# Designing a nanobody against a CENP-V/GFA domain

The target is a CENP-V/GFA domain-containing protein from unclassified Acidobacteriota.

Target sequence: MTVSKQTRHEGSCLCGCVRFRVEGPVGNMSSCHCTDCRKNSGAAFVTYVEAPKRAFAYVKGADLIQTHRAESGTTRAFCRTCGSTLACYVDSDDLIEIAAATLDTPIDLRPEYHIYVRSKVPWFDIQDGKPQHRTTSSAGS

Starting nanobody, numbered sequentially along the chain: EVQLVESGGGLVQAGGSLRLSCVASGITISNAYLAWYRQPPGNERDWVATIDGDGTLYADSVKGRFTVSRDNAKNTLYLQMNSLEPEDTATYYCWDLFRNIWGQGTLVTVSS

Folding the sequences together gives this model.
């Protein structure tokens, strides 16, 4: 699993009122095509990086964070002022998935694979040559 | 149901100390990602400190003066505040970061 070289990462929502920080590296960069990600973002897919939950903190605007728990069990945290979704996670895991495009710190990572390609929109073609998994990378597609 | 209840706030003179408590119910604090935040009058809630397993992260404004600890047997998170300054006047909140559950807060007033 490729991890970033930076020892601290910062990010923010569209309006700038929520700011977060990750102490240490981020990694396992991937693009998710699942229906929940598409409906939440309005985009063909969402690209994430991972970090330990213990490394993550909201440093400004924590009281502007709202959450939505999908039927799948995934919780998405977003700024209630501007609607930006910053991260998603499940209760049973010690990892947080950060929407990679909300990072302000430059990172030296590239998306390594696509997940939930069975739910990919028909009008977008994946042409980056990266592995495509029907569901998750651990399920072997 | 998860609840967080802060206590220990009050009026203290500059240079003094207070210890805040956050008692959790419905969760086990050793399995939770808890943090202290504070809201000065008329301002946003600012991050103070986060506990992460064996260590803590502190905001620069409180480093060396504030210490977070926990007592797993009492299911309680503590904030020890030393060398208090008038700028530390705020309502202090305990937050379960990933469940997005706030306590009701406890007011700390630091007089000059």

Every structure and outcome here is a computer model's prediction, not a laboratory measurement.

## The CDR2 and CDR3 loops

Does D52->P/N100->L disrupt the binder's association with the target?

Prediction: No, association is essentially unaffected. In CDR2, P52 rests against target R54 as the aspartate does. In CDR3, L100 trades a hydrogen bond to the backbone of target I65 for packing along target I65, Q66 and T67, while framework R45 gains a salt bridge to target D63. These changes may offset one another. The starting design remains the current lead.

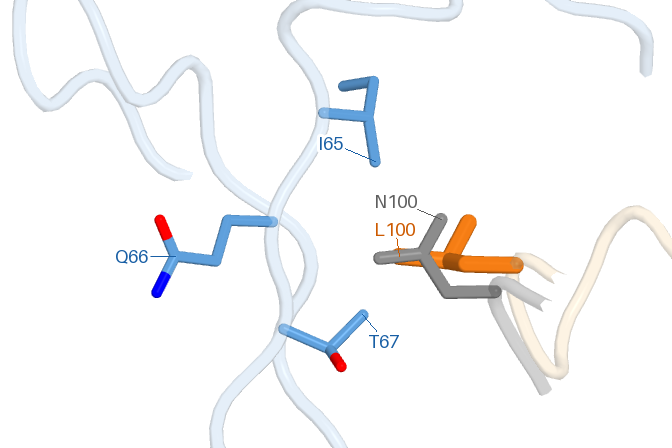
N100->L beside target I65, Q66 and T67, with the old side chain gray, the new one orange and target residues blue. Here and below, any dashes link polar atoms that lie close in one sampled model; the discussion ignores those that don't recur across predictions.

Does L97->V/F98->Q/N100->D cost us anything in binding?

Prediction: Yes, a great deal of binding is lost. The model cannot place this CDR3 variant reliably. In the current lead, F98 lies against target K53, F56, Y89 and I96, a broad, largely nonpolar surface that glutamine would probably cover poorly. The other two mutations may contribute as well.

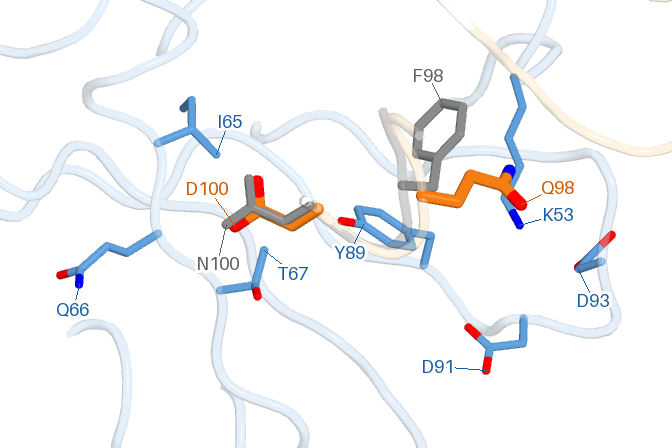
F98->Q/N100->D laid onto the earlier design's pose, near target K53, I65, T67 and Y89.

If Y33->F/L57->T/N100->Y went into the binder, would the complex be more or less stable?

Prediction: Far less stable. No convincing arrangement emerges. In the current lead, CDR1's Y33 meets target K53 and R54, and CDR2's L57 meets target E23. The variant removes a hydroxyl from the first, shortens the second and puts a bulky ring at 100, and these effects cannot be separated.

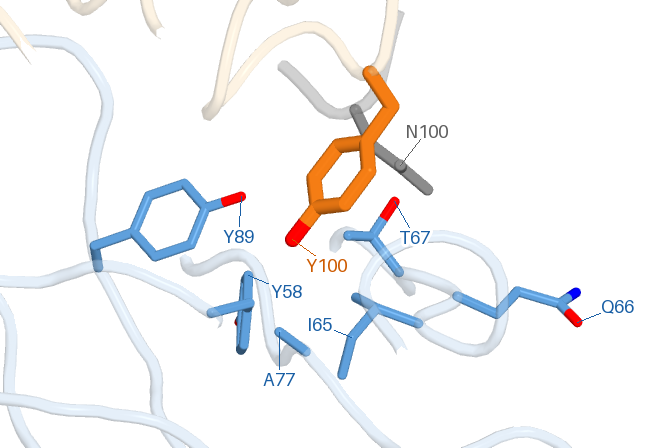
N100->Y near target I65, Q66, T67 and Y89.

Is L57->S/L97->R/F98->I something I'd regret ordering, binding-wise?

Prediction: Probably; binding gets much worse. The binder's position becomes uncertain. Isoleucine keeps 98 hydrophobic but lacks the flat ring, serine offers less surface to target E23, and arginine brings a charge to where L97 grazes target F56, A57 and Y89. Any of these could be responsible.

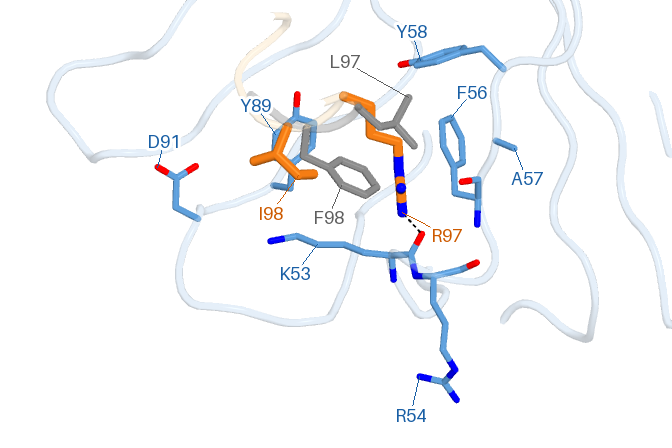
F98->I/L97->R near target K53, F56, A57 and Y89.

## The surface around target K53 and R54

Does Y33->R/L57->V disrupt association?

Prediction: Yes, association is severely disrupted. R33 hydrogen-bonds to the backbone of target R54 and F56 and still lies against target R54, but loses the tyrosine's packing on target K53. V57 leaves target E23 and only brushes target R21. The new bonds apparently do not repay the lost packing, and an arginine may be unwelcome beside two positive target side chains.

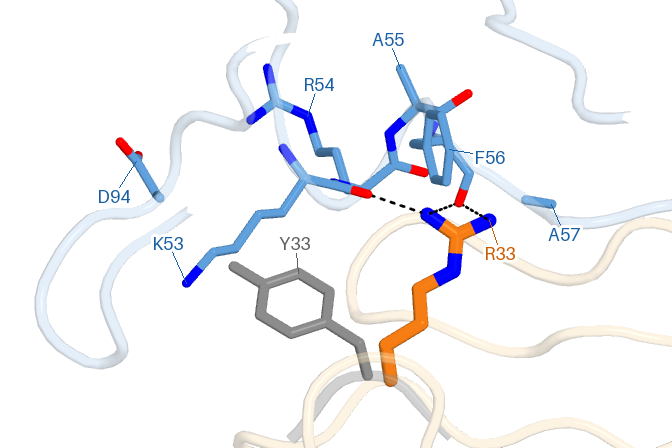
Y33->R beside target K53, R54 and F56.

Does D52->Q/L97->Q/F98->Y come at a cost in binding?

Prediction: No, the variant gains binding. Q97 replaces leucine's glancing contact with a hydrogen bond to the backbone of target F56 and packing on target Y58. Y98 keeps the ring against target K53, Y89 and I96 and adds a hydrogen bond to the backbone of target K53. Q52 loosens its contact with target R54.

Adding polar partners while preserving the ring plausibly explains the gain, though no single mutation is isolated. All three enter the current lead.

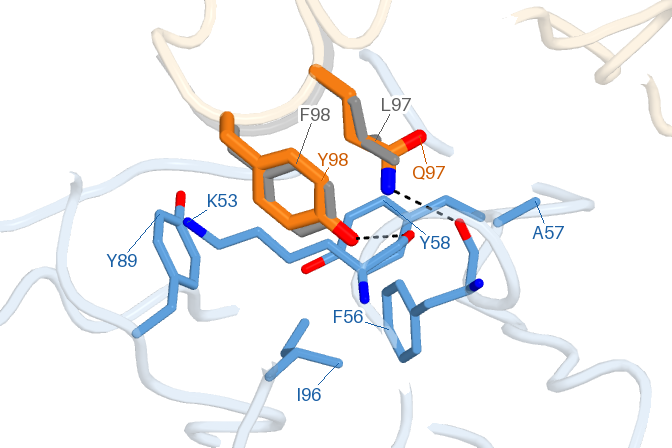
F98->Y/L97->Q among target K53, F56, Y58, Y89 and I96.

With Y33->R/L57->Y, would the complex be more or less stable?

Prediction: Much less stable. The model settles on no dependable pose. Arginine again displaces the ring beside target K53 and R54, while tyrosine may crowd the spot where L57 meets target E23 and A55. Since both positions change, the cause stays ambiguous.

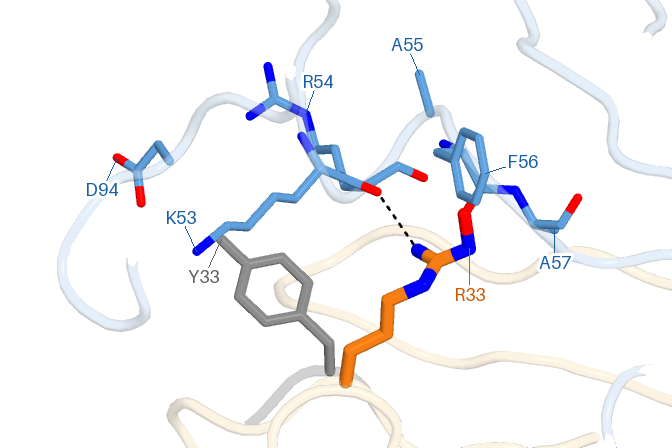
Y33->R near target K53, R54, A55 and F56.

Would I regret ordering Q52->S/D54->G?

Prediction: No, it improves binding. The contacts say little about why. S52 only skims target R54, as Q52 does, and G54 comes just within reach of that residue, whereas D54 has no lasting contact. Smaller residues may let CDR2 settle more comfortably. Both mutations join the current lead.

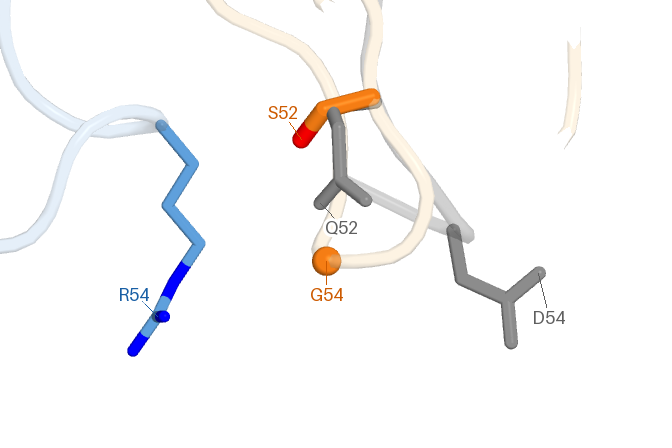
Q52->S/D54->G beside target R54.

Does Y33->E/L57->Y/N100->M disrupt association?

Prediction: Yes, association is badly disrupted. No trustworthy complex is modelled. Glutamate might seem a natural partner for target K53 and R54, but it sacrifices the ring that packs against them. L57 also grows, and N100 loses the amide that bonds to the backbone of target I65, so this is no clean test of charge pairing.

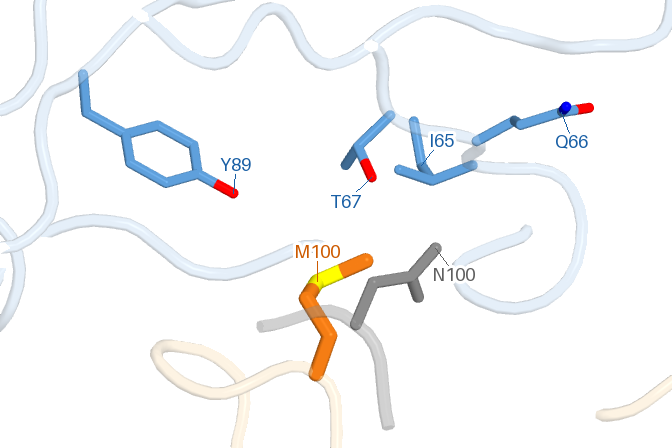
N100->M near target I65, Q66, T67 and Y89.

Does Y33->R/S52->P cost us any binding?

Prediction: Yes, binding falls sharply. The model cannot dock this variant with confidence. Proline at 52, next to target R54, is tolerated in the first variant, so suspicion falls mainly on replacing Y33, this time with L57 intact. The surrounding loop now differs, however, so proline is not cleared.

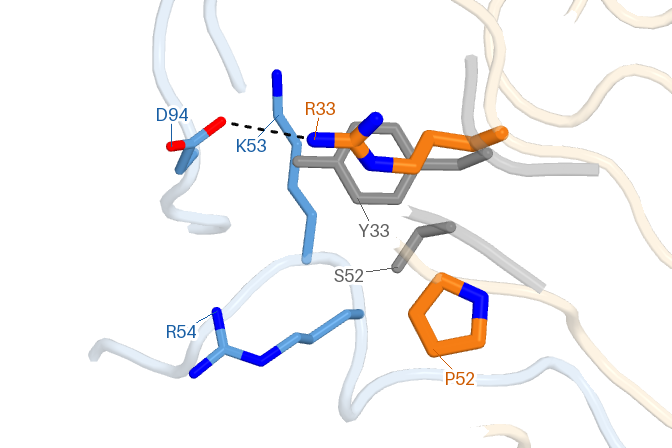
Y33->R/S52->P near target K53, R54 and D94.

## The patch at target F56 and Y89

Would Y33->R/S52->W/Y98->N make the complex more or less stable?

Prediction: Far less stable. N98 makes no lasting contact, giving up the tyrosine's hold on target K53, Y89 and I96. R33 retains only target K53, and Q97 loses its bond to the backbone of target F56. W52 reaches target K53 and D94, and the framework gains contacts with target R21 and V59, but these seem a poor substitute for the rings at 33 and 98.

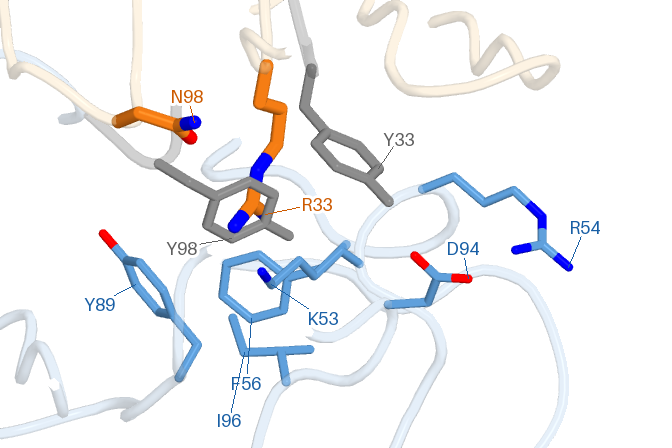
Y33->R/Y98->N near target K53, F56, Y89 and I96.

Is Y33->W/G53->S/R99->G an order I'd regret?

Prediction: No, binding improves. W33 keeps target K53 and exchanges target R54 for F56 and Y89, whose aromatic rings suit a broad indole. Framework Y37 gains packing on target Y58, and W47 forms a backbone-to-backbone hydrogen bond with target V59. Y98 now hydrogen-bonds to the side chain of target K53, while the bonds from Q97 and Y98 to the backbone of target K53, F56 and Y89 disappear.

Positions 53 and 99 of the binder make no steady contact before or after, so W33 is the likeliest contributor, though changes in loop shape could matter. This variant becomes the current lead.

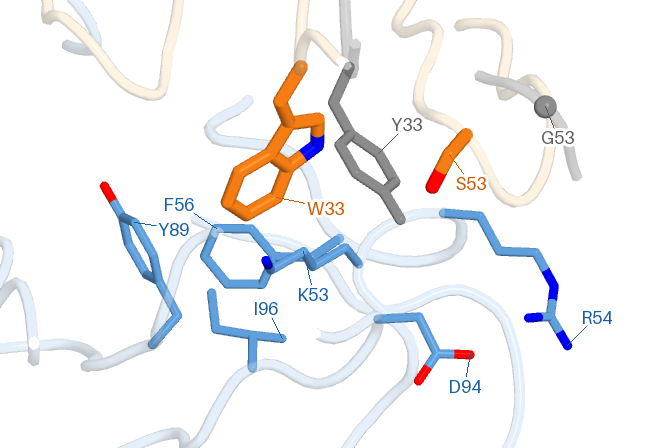
Y33->W/G53->S near target K53, R54, F56 and Y89.

Does T50->F/Q97->W disrupt association?

Prediction: Yes, association is strongly disrupted. The binder moves to a different pose. F50 lies against target V3 and P25, while W97 contacts those residues and target V26, G27, E50 and A51, hydrogen-bonding to target E50. In the current lead, T50 skims target F56 and A57, and Q97 rests on target Y58. Two large rings probably do not fit there.

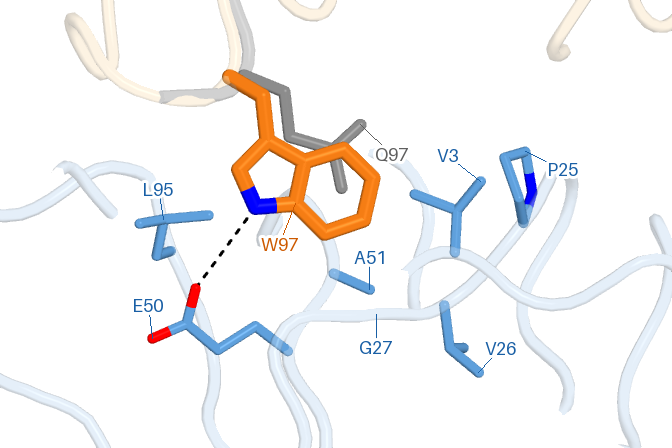
Q97->W with the old binder laid onto the new pose, near target V3, P25, E50 and A51.

## CDR2 and its neighbors

Does G55->W/T56->L cost us anything in binding?

Prediction: Yes, much of the binding is lost. G55 and T56 only graze target R54. In the variant, W55 and S52 press against it and L56 loses touch. Meanwhile, W33 loses target F56, and Y37 its packing on target Y58. Bulk at this edge may tilt the binder away from more valuable contacts.

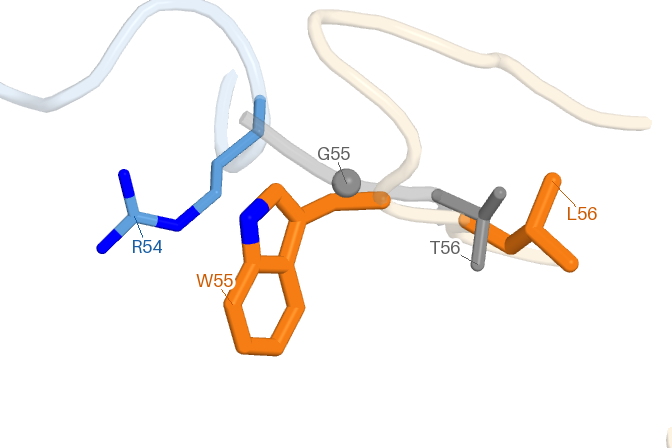
G55->W/T56->L beside target R54.

If T50->N/S52->T/G55->E went in, would the complex be more or less stable?

Prediction: About equally stable. Light touches become closer contacts: N50 hydrogen-bonds to the backbone of target F56, T52 packs against target K53 and R54, and E55 against target R54. The backbone of Y98 also bonds to target R69. The contacts do not explain the lack of gain, but the result suggests that glycine is not essential at 55. The current lead stays.

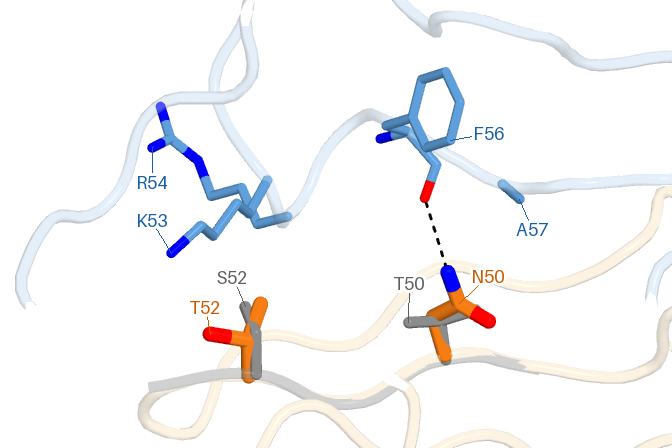
S52->T/T50->N near target K53, R54, F56 and A57.

Would I regret ordering T50->A/S52->R/Y98->M?

Prediction: Probably; binding gets far worse. The model finds no reliable placement. Methionine lacks both the ring that packs against target K53, Y89 and D91 and the hydroxyl available for hydrogen bonding. R52 also brings positive charge toward target K53 and R54, and A50 offers less surface to target F56 and A57, so the blame may be shared.

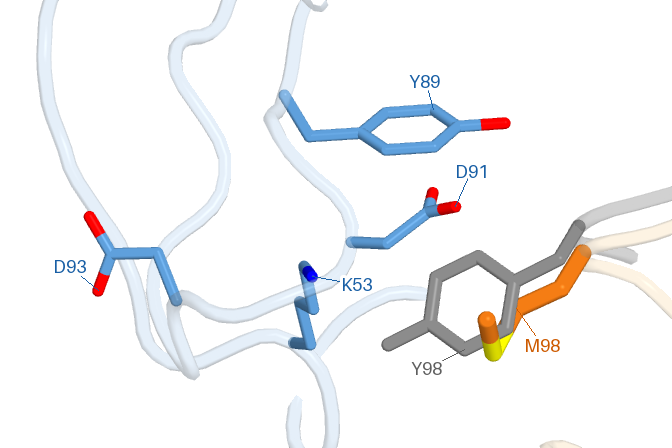
Y98->M near target K53, Y89, D91 and D93.

## The whole interface

The best design carries Y33->W/D52->S/G53->S/D54->G/L97->Q/F98->Y/R99->G and is predicted to bind far better than the start, with a confidently modelled interface.

Final sequence: EVQLVESGGGLVQAGGSLRLSCVASGITISNAWLAWYRQPPGNERDWVATISSGGTLYADSVKGRFTVSRDNAKNTLYLQMNSLEPEDTATYYCWDQYGNIWGQGTLVTVSS

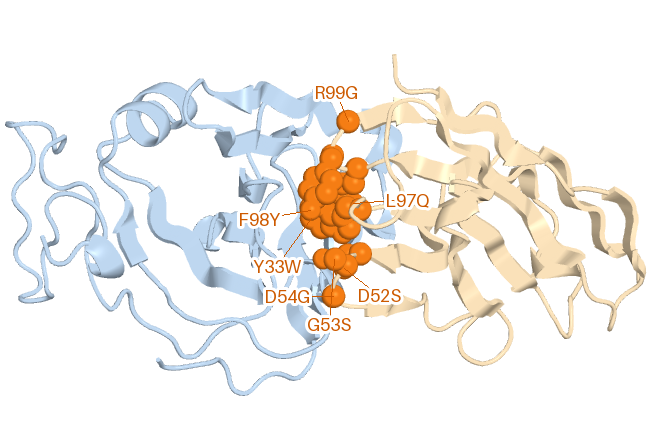
The final complex, with the target pale blue, the binder pale orange and side chains that differ from the start as orange spheres.

## What this target wants

The predictions favor aromatic residues at binder positions 33 and 98, around target K53 and Y89. Tryptophan at 33 also reaches target F56, and tyrosine at 98 hydrogen-bonds to target K53 and the backbone of target D91. Every variant with a nonaromatic residue at either position fares much worse, although each carries other mutations too.

Binder Y37, W47, W95 and W102 cover the target's stretch from A57 to I65, and binder D46 and D60 form salt bridges with target K60 and with target R8 and R21, respectively. None of these is mutated, so their importance is inferred from contacts alone.

The favored design has glutamine at 97 against target Y58, and small residues at 52 and 54. It keeps leucine at 57 against target E23 and A55, as every variant replacing it does poorly. Position 100 appears to accept either asparagine or leucine beside target I65.

The predictions argue against charge at 33, large rings at 50 and 97 together, and added bulk at both 55 and 56. Extra contacts seem to count for little when they come at the expense of the aromatic packing.